Target, an RNA polymerase sigma-70 factor from Fulvivirgaceae (possibly a single domain): MREKDLIRKIRNGNEKAFRQLYTLHFHKIANYAFRLLRSEEDTREVVQDVFLKIWNKRRELNPETPLTHLLFKITKFTAIDAIRKQQTRPRIVPLGEAHQEYLLSFDNELNSRELQATYTKMLERLPEKRKRIFQMSRDENLSHREIAERLDISVKTVETHIRLALQQFREYLKDQSNTLMLIILFLLE

Starting 66-residue minibinder: SLSKKERRDKIVGYLIRILIELIDNTIDAMIEAKKSGDPNAKEKHDSLDKIAKFLTFNLNILTIIG

Structure prediction before any mutation:
Amino acid sequence: MREKDLIRKIRNGNEKAFRQLYTLHFHKIANYAFRLLRSEEDTREVVQDVFLKIWNKRRELNPETPLTHLLFKITKFTAIDAIRKQQTRPRIVPLGEAHQEYLLSFDNELNSRELQATYTKMLERLPEKRKRIFQMSRDENLSHREIAERLDISVKTVETHIRLALQQFREYLKDQSNTLMLIILFLLE
Amino acid sequence: SLSKKERRDKIVGYLIRILIELIDNTIDAMIEAKKSGDPNAKEKHDSLDKIAKFLTFNLNILTIIG
């Protein structure tokens, strides 16, 4: 069934269509959320919240707009909100609309130019097969098992390619003379 | 004890949380600069804007490489 048809049915309250959408996107959303949260328990909770938000706002869904971008956007902000609620020093003033507007502007602006240029340069340093595997993991948010199944290779082979890609990226980033990133890379050694 | 992967995940998680806090604090300062009648309010806001963009860039890179 095409995603547009699922969205139309979900808008009308069709629970079976919603369950199909959940099944299609659950693993990608969970994989993405985990990279932000680094906690399986928090990831499970955030993924549930994401799909609850989609169901509650189902009448506002646009069948003509790609759902994948909306899902990842909702997931990112839901995960960050969960992180903010976990911080040991509570905020004196709750997050307001002005604060959220700044967050949205930074995310949109930085995603378009400098981040994409850096990501493209990092990918260009990889052999073609390793680049493909890394993009499946980070751009398509597939698990290592899903990648292994699609490419008909072992999970261990996928993990090796991802590990080597990250090593090459860290070496590239060391050459960029970004003081904050150098500190981060040192802490990750 | 923790595996190397588990230790790395914890460090990345802490770094992400620190970066989010720094971004939030910078935005709070930008909002306060906008409210003030300070003659240098625009310059202060623009400087903080650059810092927030720098922090956001590093957060986004960390989620890819961490």

The site was largely helical. The binder's first helix passed target residues L188, R38, I80 and H99, while its second ran from target Y102 and F106 toward L115, F134 and L180. All structures and outcomes here came from prediction and may not reflect real binding.

## Round 1

The D9M, V12W form was predicted to perform worse than the starting design, which remained the running best. M9 still touched target R38 but lacked the aspartate's salt bridge. W12 reached target R35 and L188, while binder I16 lost target L36, so the bulky ring may have displaced its neighbours.

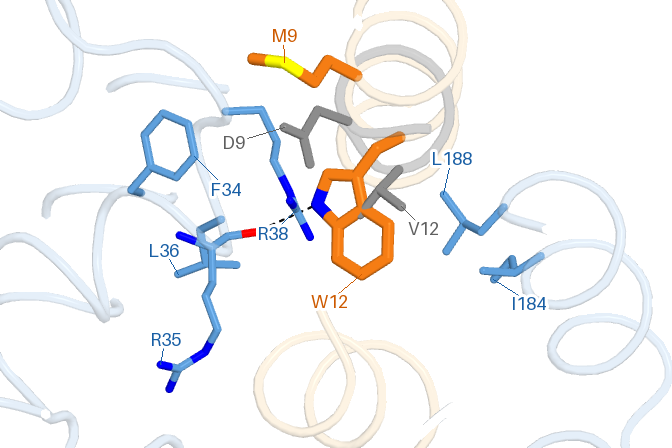
V12W and D9M near target R35, R38 and L188, with old side chains gray, new ones orange and target residues blue. The close-ups each come from a single predicted structure, whose polar contacts are dashed; the description keeps to bonds found in a majority of the models.

## Round 2

The E21P, N25D, H45F variant was a stronger predicted binder and became the running best. The salt bridge to target R89 passed from E21 to D25, while P21 rested against target Q87. F45 gave up the histidine's hydrogen bond to target Y102, which binder D49 supplied instead. No single replacement could be credited.

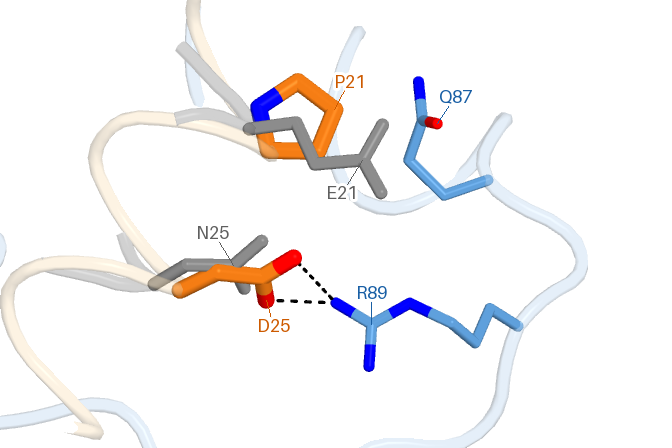
E21P and N25D beside target Q87 and R89.

## Round 3

Introducing E32I and I64E sharply decreased predicted affinity, and both were dropped. The binder shifted position. I32 leaned on target V93, but E64 left the aromatic target residues Y119 and F134, against which the isoleucine had nestled. A carboxylate probably suited that hydrophobic spot poorly.

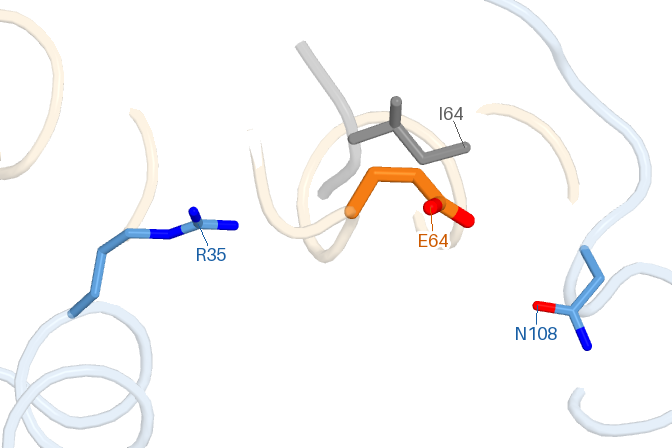
I64E with target R35 and N108, the old binder overlaid on the new pose.

## Round 4

With R8L, I20Q and I27H, the modelled hold on the target was far looser, and the running best stood. L8 lost the arginine's hydrogen bond to the backbone of target L188. Q20 put a polar amide against target I80 and I83, and H27 exchanged target A98, H99 and Y102 for L103 and F106. Polar groups in nonpolar surroundings may have been costly.

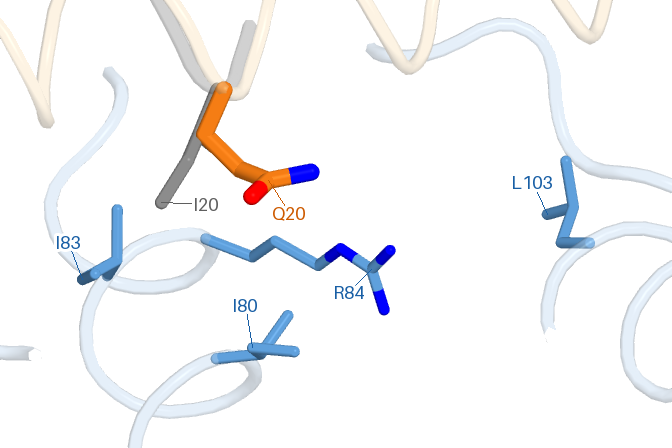
I20Q among target I80, I83, R84 and L103.

## Round 5

The D9G, T63I variant was predicted to bind about as well as the running best and was not adopted. G9 surrendered the salt bridge to target R38, suggesting that it was dispensable. I63 stayed against target L36, and its backbone hydrogen-bonded to target R35.

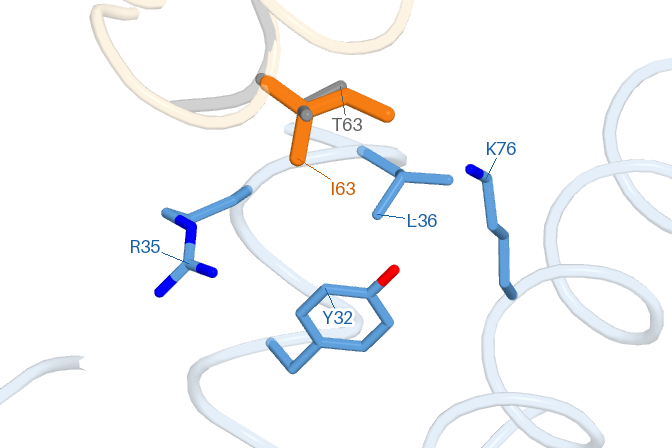
T63I near target R35, L36 and K76.

## Round 6

D9G, D28E, T56I and N58L together improved predicted affinity and were carried forward. T56 had only grazed the target, whereas I56 lay against its L103 and F106. L58 added target I184 to the asparagine's contacts with L180 and M181. E28 lost a salt bridge to target R91 but kept its hydrogen bond to H99 and met L95, while G9 again let go of target R38. Fuller hydrophobic contact was a plausible, though not isolated, cause.

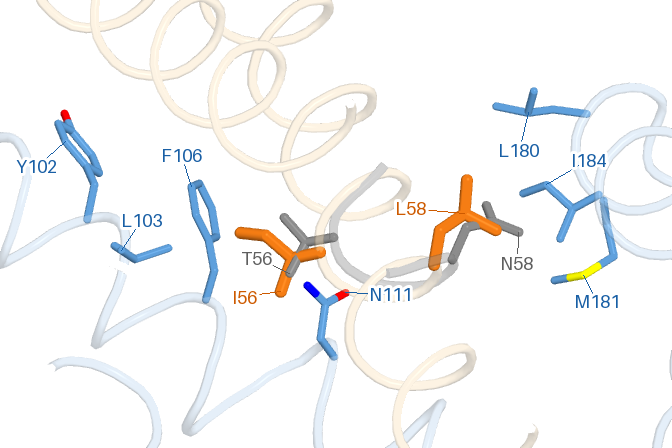
N58L and T56I with target L103, F106, L180, M181 and I184.

## Round 7

The K53A, G66A form was predicted to perform far worse than the running best and was discarded. No reliable bound structure emerged. The long K53 side chain had lain against target F106, and terminal G66 had brushed target R38 and R138. Either replacement could have been responsible.

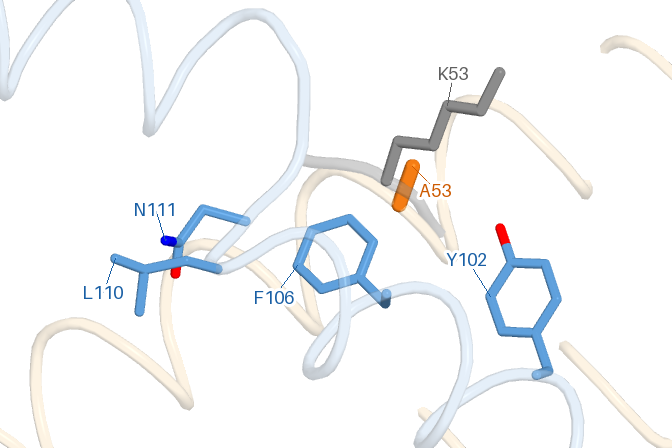
K53A near target Y102, F106 and L110.

## Round 8

The I11V, I31A variant was a weaker predicted binder and was not retained. V11 preserved contact with target L187 and L188, but A31 no longer reached target A98, H99 or Y102. Nearby, binder I27 and M30 lost target F106, making the shortening at position 31 the likelier cause.

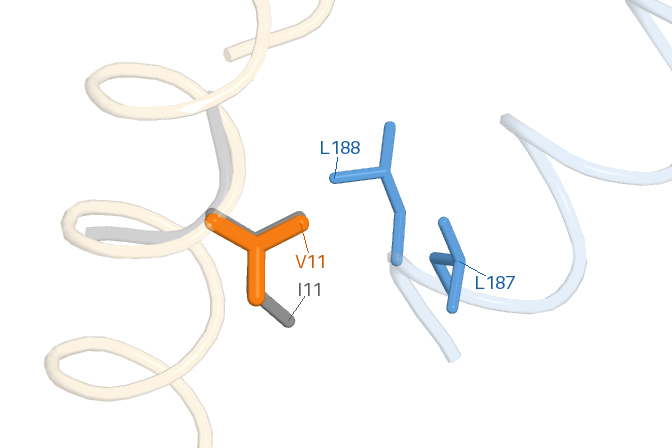
I11V against target L187 and L188.

## Round 9

Introducing I11L, G13W and D49W left predicted affinity about unchanged, so the running best stayed. L11 met the same target leucines as I11. W13 leaned on target R38, which glycine had scarcely reached, and W49 took over the contact with target F106. These positions apparently had room for large rings but little need of them.

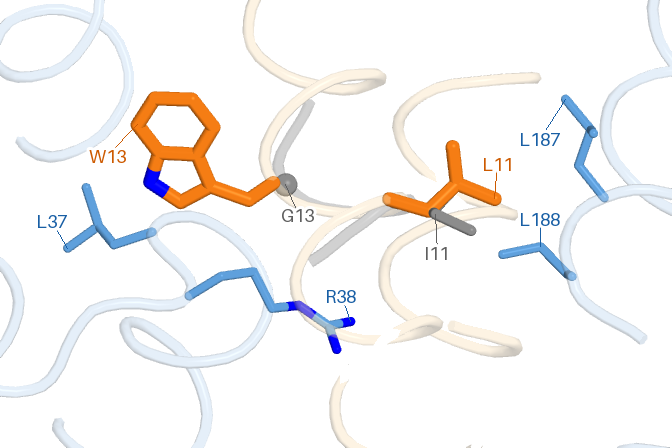
I11L and G13W with target R38, L187 and L188.

## Round 10

With I23M and D24G, the computed hold was far looser, and neither was kept. The complex could not be modelled with confidence. I23 had only skimmed target L103, whereas D24 had formed a salt bridge with target R84 and a hydrogen bond with H99. Glycine could make neither side-chain interaction and tends to weaken helices, so it was the more probable culprit.

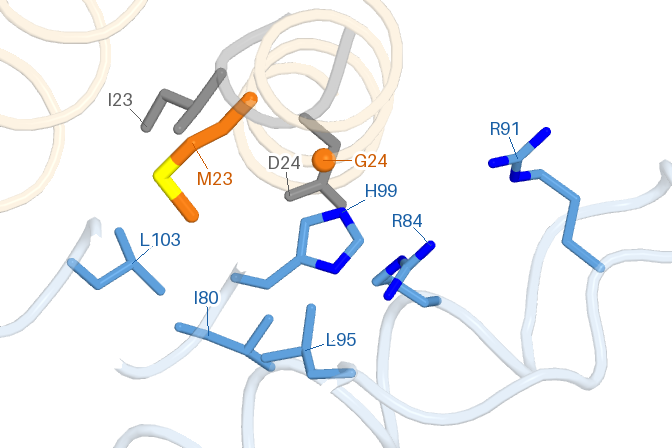
D24G and I23M near target R84, H99 and L103.

## Round 11

The I20A, D25E, F57L, T63V variant was predicted to be much the weaker binder and was set aside. Its placement on the target was uncertain. Previously, I20 had contacted target I80 and I83, D25 had paired with R91, F57 had covered E114, L115 and T118, and T63 had touched L36. Since isoleucine had been tolerated at 63, the smaller side chains at 20 and 57 seemed more suspect.

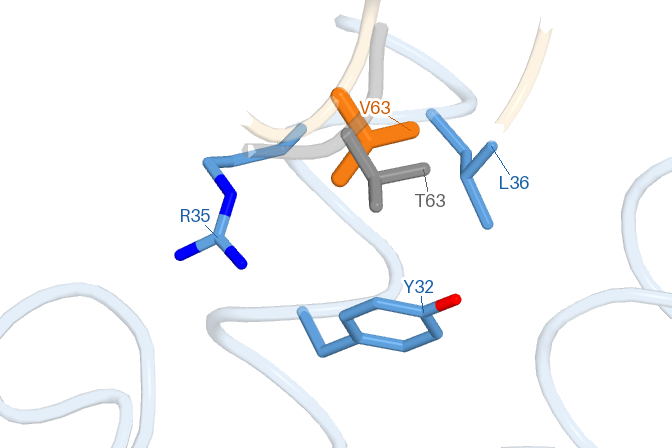
T63V beside target Y32, R35 and L36.

## Round 12

K53E and L58K greatly worsened predicted affinity and were rejected. E53 still touched target F106, but K58 withdrew from target M181 and I184 and scarcely met L180. That hydrophobic patch probably disfavored a charge, although placing an acid near target E109 may also have hurt.

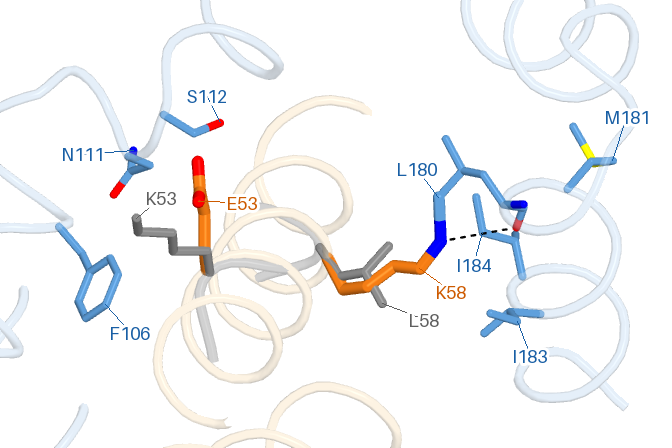
K53E and L58K with target F106, L180, M181 and I184.

## Round 13

The G13D, E28I, D49A form was predicted to perform on a par with the running best, which was kept. D13 touched target R38, and A49 largely lost target F106. I28 remained against target L95 without the hydrogen bond to H99, suggesting that this bond was not essential.

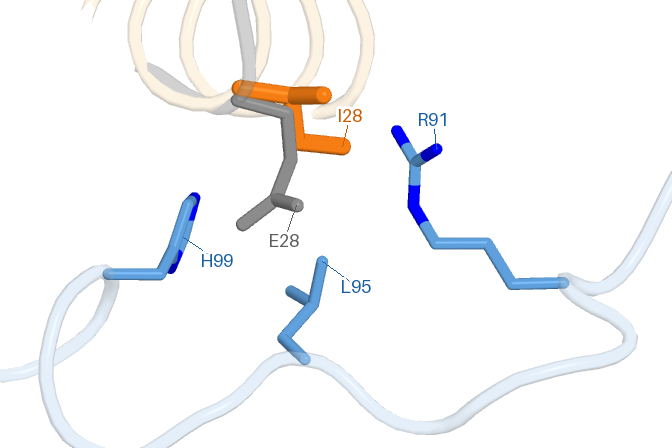
E28I near target R91, L95 and H99.

## Round 14

The V12T, D49E variant was a stronger predicted binder and became the running best. T12 and E49 kept their predecessors' contacts with target R38 and F106, respectively. Binder I56 gained target D107, while I27 lost target F106. These small differences did not explain the improvement.

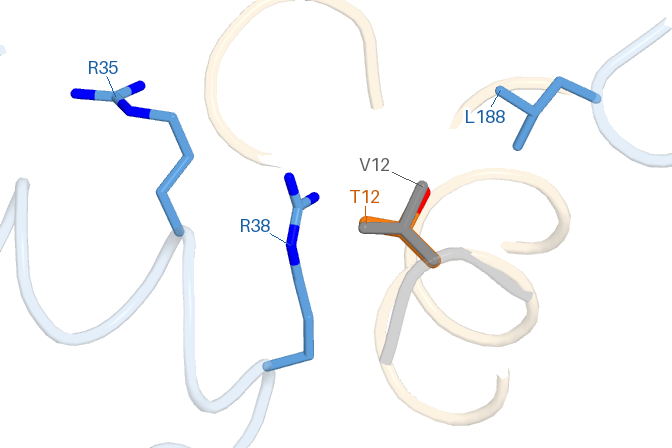
V12T near target R35, R38 and L188.

## Round 15

Introducing R7Q, I11F, R17K and F57V sharply decreased predicted affinity, and none was carried forward. R17 had formed a salt bridge with target D42 and hydrogen bonds with Q86 and the L37 backbone. K17 kept the charge but none of these bonds, suggesting that the guanidinium's reach and shape mattered. In addition, V57 traded the phenylalanine's contacts for target L110, Q7 lost a hydrogen bond to target E189, and F11 lost target L187.

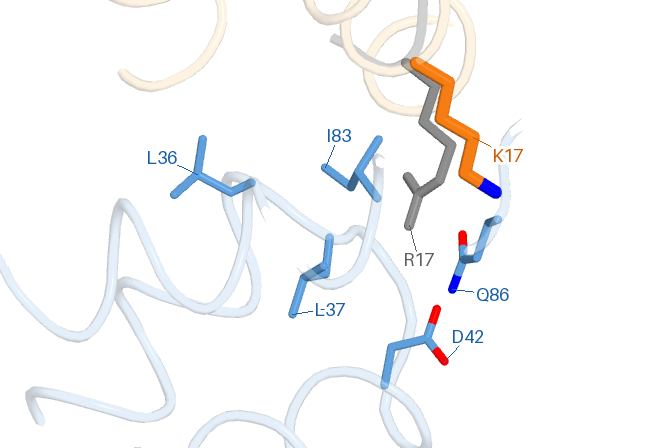
R17K with target L37, D42, I83 and Q86.

## Round 16

With R8W and I64E, the modelled hold was far looser, and the running best stood. W8 touched target R170 but lost L188. E64 gained a salt bridge to target R138 yet again abandoned Y119 and F134. As in round 3, the loss of hydrophobic contact was a likely cause, and the new ion pair did not rescue the variant.

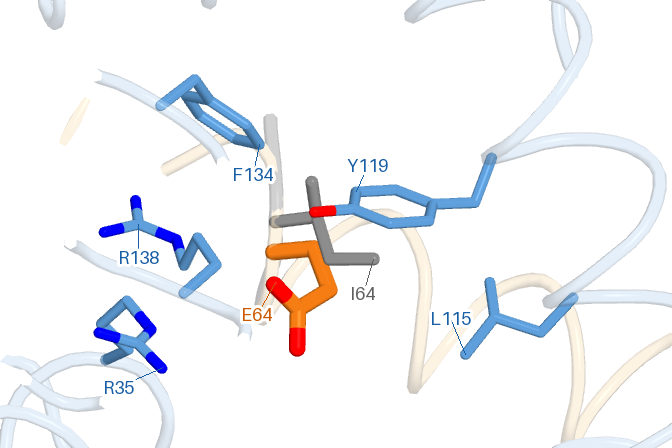
I64E among target Y119, F134 and R138.

## Round 17

The R17F, F54Q, L59S variant was predicted to be much the weaker binder and was not adopted. F17 lay against target Q86 and Q87 but could not pair with D42. Q54 lost target L180 and only brushed N178, while S59 gave up a marginal contact with target I80. The lost polar network and aromatic contact could both have contributed.

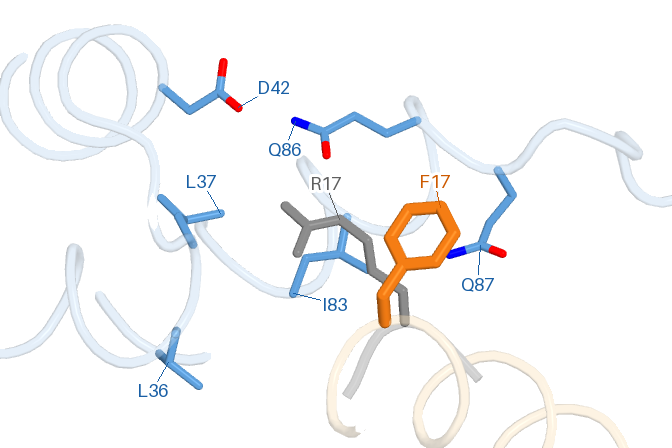
R17F near target D42, Q86 and Q87.

## Final design and site preferences

The best design overall came from round 14: SLSKKERRGKITGYLIRILIPLIDDTIEAMIEAKKSGDPNAKEKFDSLEKIAKFLIFLLNILTIIG

It carried D9G, V12T, E21P, N25D, D28E, H45F, D49E, T56I and N58L. Its interface was modelled confidently, and it was predicted to bind far better than the starting design.

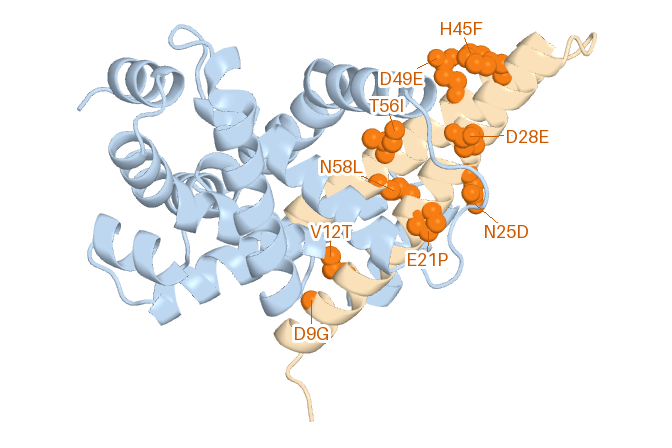
The final complex, with the target pale blue, the binder pale orange and side chains differing from the start as orange spheres.

Because replacements always came in groups, each preference was an inference. The predictions favored substantial hydrophobic side chains at the binder's main nonpolar contacts. In the first helix, these were I20 against target I80 and I83, and I27 and I31 against target H99 and Y102. In the second, they were I56 against target L103 and F106, F57 against L115 and T118, L58 against L180, M181 and I184, and I64 against Y119 and F134.

The favored polar anchors were binder R17, facing target D42 and Q86, and binder D24, facing target R84 and H99. Every variant that replaced binder R8 or K53 also fared poorly, whereas binder positions 13, 28 and 49 accepted varied chemistry. The predictions argued against charges at 58 or 64, smaller side chains at 20, 31 or 57, and exchanging R17 even for lysine.